The target is uS9, a protein of the eukaryotic small ribosomal subunit. The site is a stretch of β-sheet with adjoining loops, where exposed hydrophobic side chains lie among arginines and lysines, and the binder is a 64-residue minibinder that meets it with two helices. Every structure and binding outcome described here comes from prediction, not experiment.

Target sequence: MTSTVQSVQTFGRKKTATAVAHCKKGQGLIKVNGRPLEFLEPQILRIKLQEPLLLVGKERFQDVDIRIRVSGGGHVAQIYAVRQALAKALVAYYHKYVDEQSKRELKNIFAAYDKSLLVADPRRRESKKFGGPGARARYQKSYR

Starting binder, the initial parent sequence: GAREVRRAIRNVTTAAIQLDNIFKLAAEDEEDDLEFYRRPARNMTEDLIEDIEDLIDAIRVFLQ

Predicted starting complex, target first:
Amino acid sequence: MTSTVQSVQTFGRKKTATAVAHCKKGQGLIKVNGRPLEFLEPQILRIKLQEPLLLVGKERFQDVDIRIRVSGGGHVAQIYAVRQALAKALVAYYHKYVDEQSKRELKNIFAAYDKSLLVADPRRRESKKFGGPGARARYQKSYR
Amino acid sequence: GAREVRRAIRNVTTAAIQLDNIFKLAAEDEEDDLEFYRRPARNMTEDLIEDIEDLIDAIRVFLQ
Repeated sequence: MTSTVQSVQTFGRKKTATAVAHCKKGQGLIKVNGRPLEFLEPQILRIKLQEPLLLVGKERFQDVDIRIRVSGGGHVAQIYAVRQALAKALVAYYHKYVDEQSKRELKNIFAAYDKSLLVADPRRRESKKFGGPGARARYQKSYR
Repeated sequence: GAREVRRAIRNVTTAAIQLDNIFKLAAEDEEDDLEFYRRPARNMTEDLIEDIEDLIDAIRVFLQ
């Protein structure tokens, strides 16, 4: 019997740092580069990583395991990349496997606190929805 | 003008480094979970392509 594991993959990035998150159905484990979230140093950056958990409550994470790998950039940039990957993973999991209302609640809570939890660089991602210079319709003749 | 081209160049450079990090992580990972990296790599590649297209557009505007 082929078992389908409920999972999503997301990523976060800050400057030249990249974090990849794999969120699957599980028991509430969260690890970054093989280490539990609670053991990261320094303590001030640990709190920053825990913001998604604190904002929506640890109970929202109880049914998932999230594994995160991070590379590149500096120490602070990696923390921001990881926190983004973590928040996006929960939202994506709820979108795909739970329900739309719960997903919207999570997304709204994260966005109200800090847009960078869900969007790496809004200036880069919102461009080019419209046609380029050639979108203009042809003029009618207007000779005299 | 030149500012927009330079910004577009920086965006492409940053996206390429970020994508390289995914392949670096995949190369270092001896576990068999290819799905962990495949979708992020695909999505970031599409973002890089968009950044390159934006650079091309900026250059064409500048050279007009």

## Candidate 1: N21D

Binder N21, in helix 1, hydrogen-bonds to target T18 and to the backbone of target T16 and S71. With N21D, computed binding goes down sharply, and no reliable pose emerges. Aspartate has nearly the same shape but a charged side chain that cannot donate hydrogen bonds, which suggests that the amide itself matters.

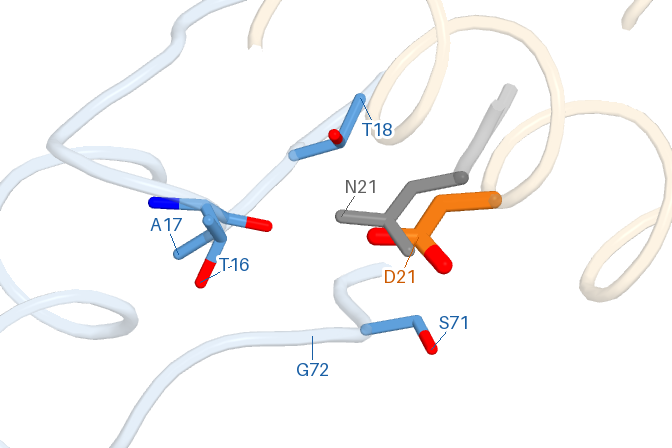
N21D, with the old side chain gray, the new one orange, and target T16, A17, T18, S71 and G72 blue. Here and below, any dashes link polar atoms that lie close in one sampled model; a bond that most other predictions lack is treated as absent in the text.

## Candidate 2: Q18Y/E28K

Both substitutions lie in helix 1. Binder Q18 hydrogen-bonds to target R13 and the backbone of target K15, while binder E28 only grazes target R69. The candidate ranks far worse and cannot be placed with confidence. Tyrosine may fit poorly, or lysine may repel the arginine, but the effects cannot be separated.

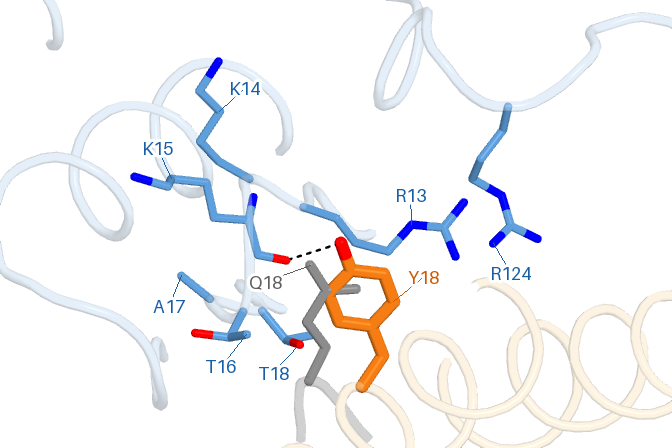
Q18Y beside target R13, K15, T16 and T18.

## Candidate 3: Q18T

Here only binder Q18 changes, a residue that also rests against target R13 and T16. Computed binding again falls steeply, leaving the pose uncertain. Threonine is probably too short to reproduce glutamine's hydrogen bonds.

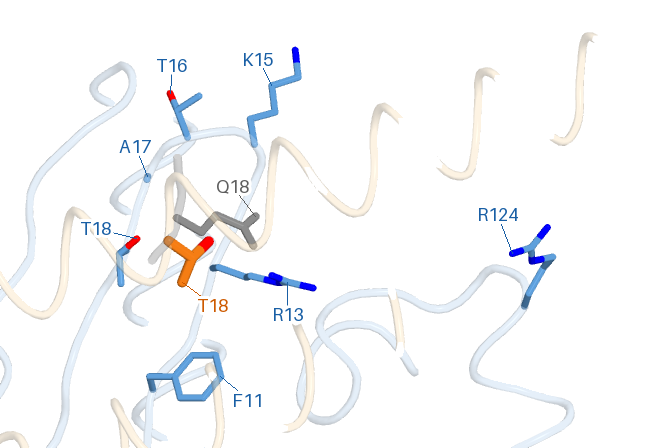
Q18T among target F11, R13, K15, T16 and T18.

## Candidate 4: M44S

In helix 2, binder M44 lies against target F11, R13 and T18. The serine variant ranks lower than the parent sequence and has no dependable pose. A small polar side chain presumably leaves the target's aromatic ring poorly covered.

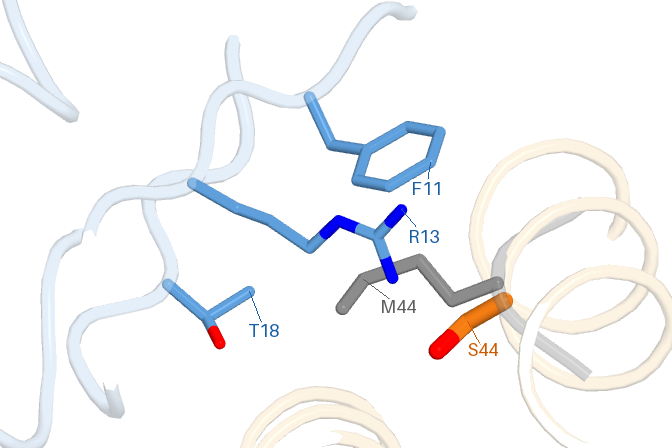
M44S facing target F11, R13 and T18.

## Candidate 5: L25S

Binder L25, in helix 1, covers the target strand at R69, V70 and S71. Serine here sends computed binding down. The complex is not modelled with confidence, but the loss of leucine's nonpolar bulk is a plausible cause.

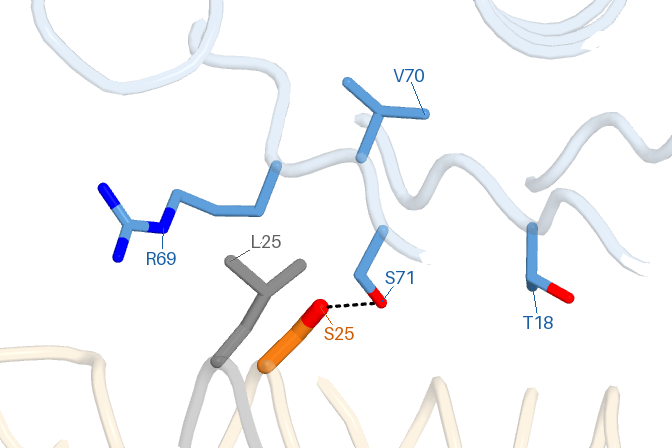
L25S alongside target T18, R69, V70 and S71.

## Candidate 6: Y37R

Binder Y37, in helix 2, forms a hydrogen bond with target R69. Y37R ranks much lower and yields no trustworthy pose. It probably trades that bond for repulsion between two arginines.

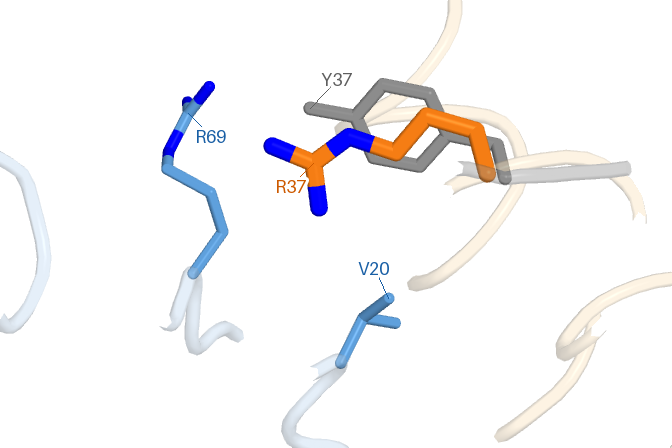
Y37R laid onto the parent's pose, near target V20 and R69.

## Candidate 7: A15T/N43E

Binder A15, in helix 1, has no persistent target contact, whereas N43, in helix 2, touches target F11. Computed binding goes up, and A15T/N43E becomes the parent sequence. The threonine just brushes target R13, the glutamate stays against F11, and binder M44 loses contact with target T18. Added negative charge may suit this basic surface, although neither substitution can be credited alone.

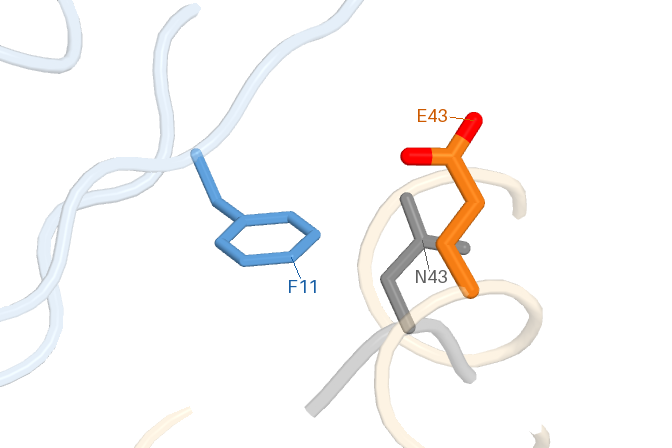
N43E next to target F11.

## Candidate 8: P40K

Within helix 2, binder P40 nestles against target Q9, F11 and V20. The lysine variant ranks far worse, with no well-defined placement. This largely nonpolar patch likely accommodates a compact ring more readily than a long, charged chain.

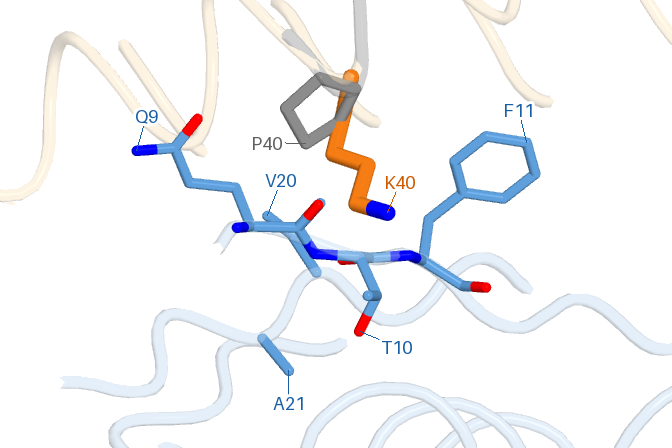
P40K laid onto the parent's pose, near target Q9, F11 and V20.

## Candidate 9: D33E

Binder D33, in helix 2, pairs with target R67 in the starting design but has no stable contact in the current parent sequence. D33E ranks higher and is carried forward. Glutamate forms a salt bridge with R67, probably because its extra methylene brings the charge within easier reach.

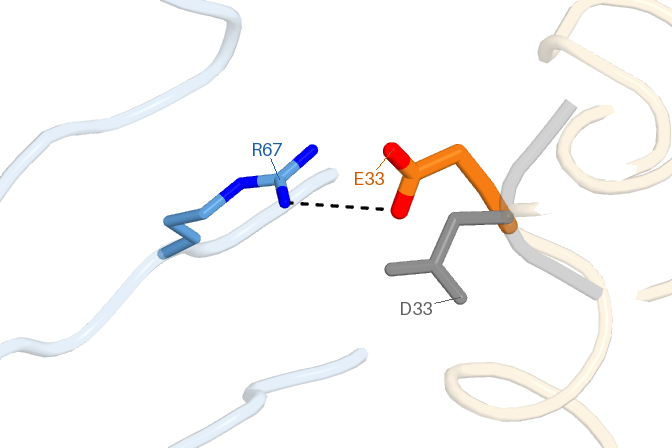
D33E next to target R67.

## Candidate 10: E35K

Binder E35, in helix 2, makes only glancing contact with target M1 and Q9. Reversing its charge leaves computed binding about level, and the substitution is not kept. Lysine finds no lasting partner, and binder F36 loses contact with target R67. Position 35 appears peripheral.

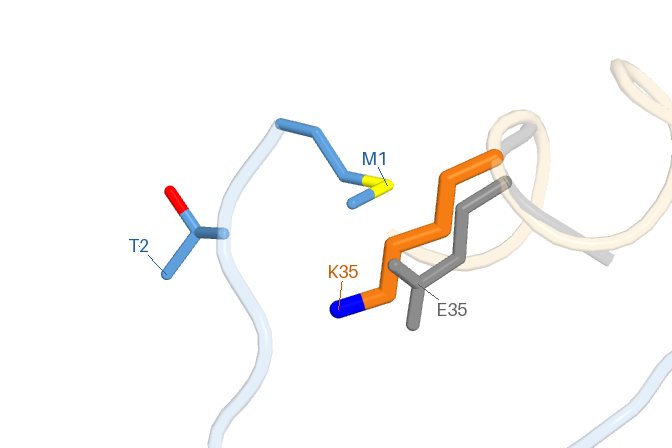
E35K with target M1 and T2.

## Candidate 11: N21T

Threonine replaces binder N21, whose hydrogen bonds reach target T16, T18 and S71. The candidate ranks worse. Threonine still touches T18 and S71 but makes none of those bonds. Binder Q18 also loses its contact with target T16 and its backbone hydrogen bond to target T18, and binder L25 parts from target V70. The amide therefore seems to help seat this stretch of helix 1.

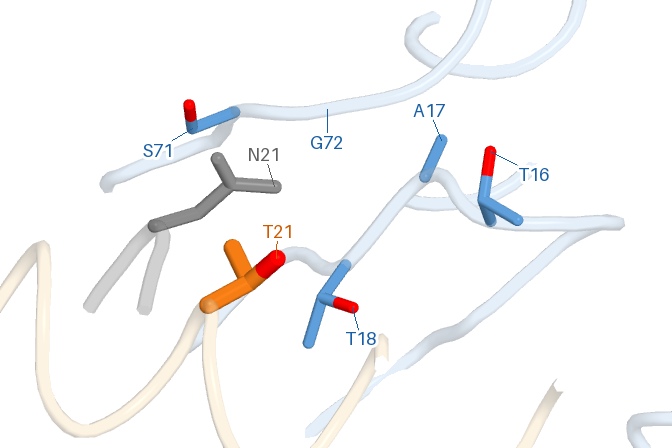
N21T beside target T16, T18 and S71.

## Candidate 12: N11E/L25H

In helix 1, binder N11 skims target R124, and binder L25 sits on target R69, V70 and S71. Together the substitutions drive computed binding far down, and no credible pose remains. A poor fit of the more polar histidine would agree with L25S, but N11E may contribute.

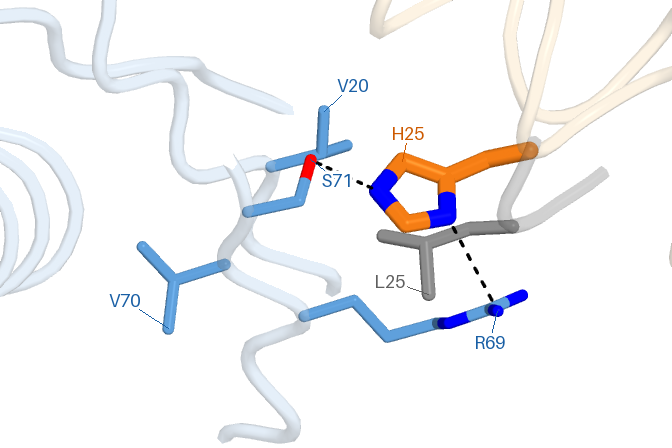
L25H near target V20, R69, V70 and S71.

## Candidate 13: F36M

In the parent sequence, F36 of helix 2 leans on target H22 and R67. F36M ranks better and is retained. Methionine keeps both contacts and adds target V20 and A21, while binder E33 now also packs against R67. A flexible chain may follow the sheet more closely than a rigid ring.

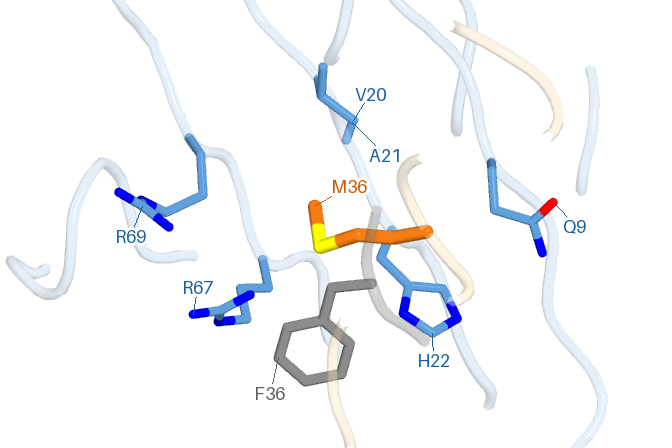
F36M facing target V20, A21, H22 and R67.

## Candidate 14: D29Y

Binder D29, in the loop between the helices, forms salt bridges with target R67 and R69. Tyrosine brings a large drop in computed binding. It lies against R69 and hydrogen-bonds to it, but both bridges disappear, as does one from binder E28 to R69. Binder E33 and M36 also lose packing against target R67 and V20, respectively. The loop's charge probably organizes this region.

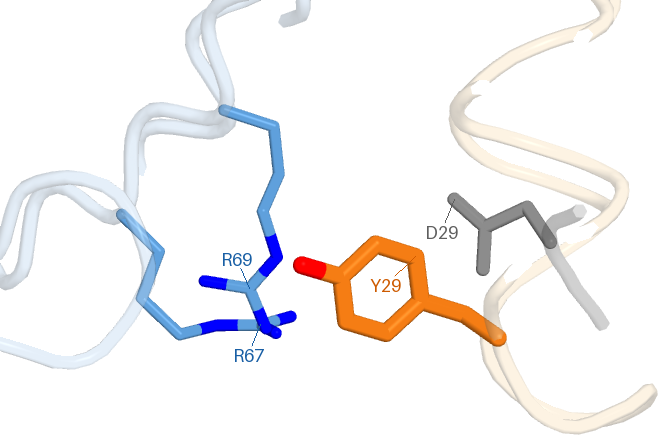
D29Y with target R67 and R69.

## Candidate 15: Q18E

Q18E preserves the length of binder Q18, which hydrogen-bonds to target R13 and the target K15 backbone. It ranks far lower. Glutamate gains salt bridges to target R13 and R124, and binder T15 gains a hydrogen bond to R13, yet the bond to K15 is lost. Glutamine's ability to donate to that backbone apparently outweighs the new charge pairs.

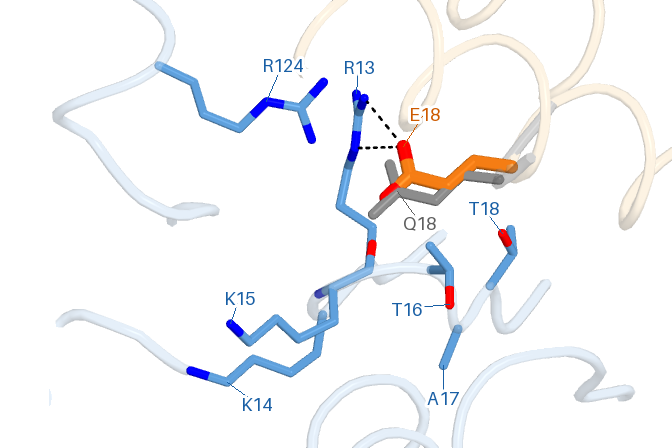
Q18E among target R13, K15, T16, T18 and R124.

## Candidate 16: M44E

Binder M44 now contacts target F11 and R13. Computed binding goes down with glutamate in its place. The new residue forms a salt bridge with R13 but leaves F11, and binder Q18 loses its hydrogen bond to R13, although binder D51 gains a bridge to target K128. As with M44S, lost hydrophobic cover is the likely cost.

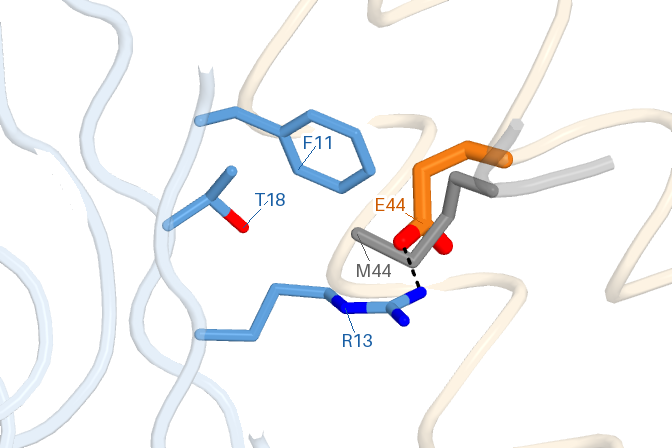
M44E facing target F11, R13 and T18.

The best design, candidate 13, carries A15T/D33E/F36M/N43E and ranks far better than the start, with a confidently predicted interface.

Its sequence: GAREVRRAIRNVTTTAIQLDNIFKLAAEDEEDELEMYRRPAREMTEDLIEDIEDLIDAIRVFLQ

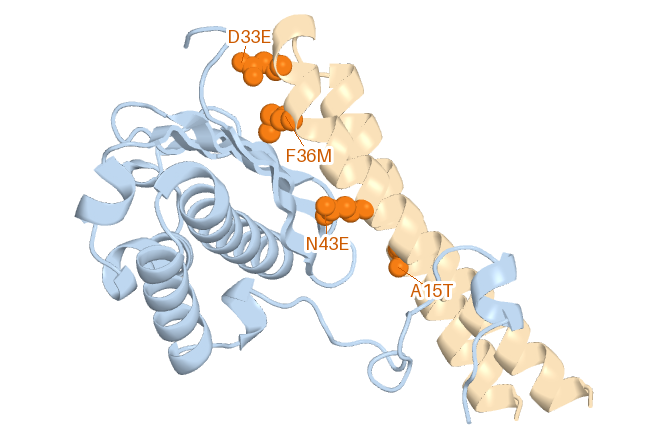
The final complex, with the target pale blue, the binder pale orange, and side chains that differ from the start as orange spheres.

Against uS9, the predictions favor neutral amides at binder Q18 and N21, where they can hydrogen-bond to the target backbone. They also favor nonpolar side chains over the sheet: binder L25 on target R69 to S71, a flexible M36 on target V20 to H22, and a compact P40 with M44 around target F11. Target R67 and R69 are best met by binder D29, the longer acid E33 and the hydrogen-bonding Y37. The changes to avoid are positive charge at binder positions 37 and 40, small polar residues at 25 and 44, and loss of the acid at 29. Although the site is basic, acids are disfavored at 18, 21 and 44, where charge is not predicted to make up for a backbone hydrogen bond or hydrophobic contact.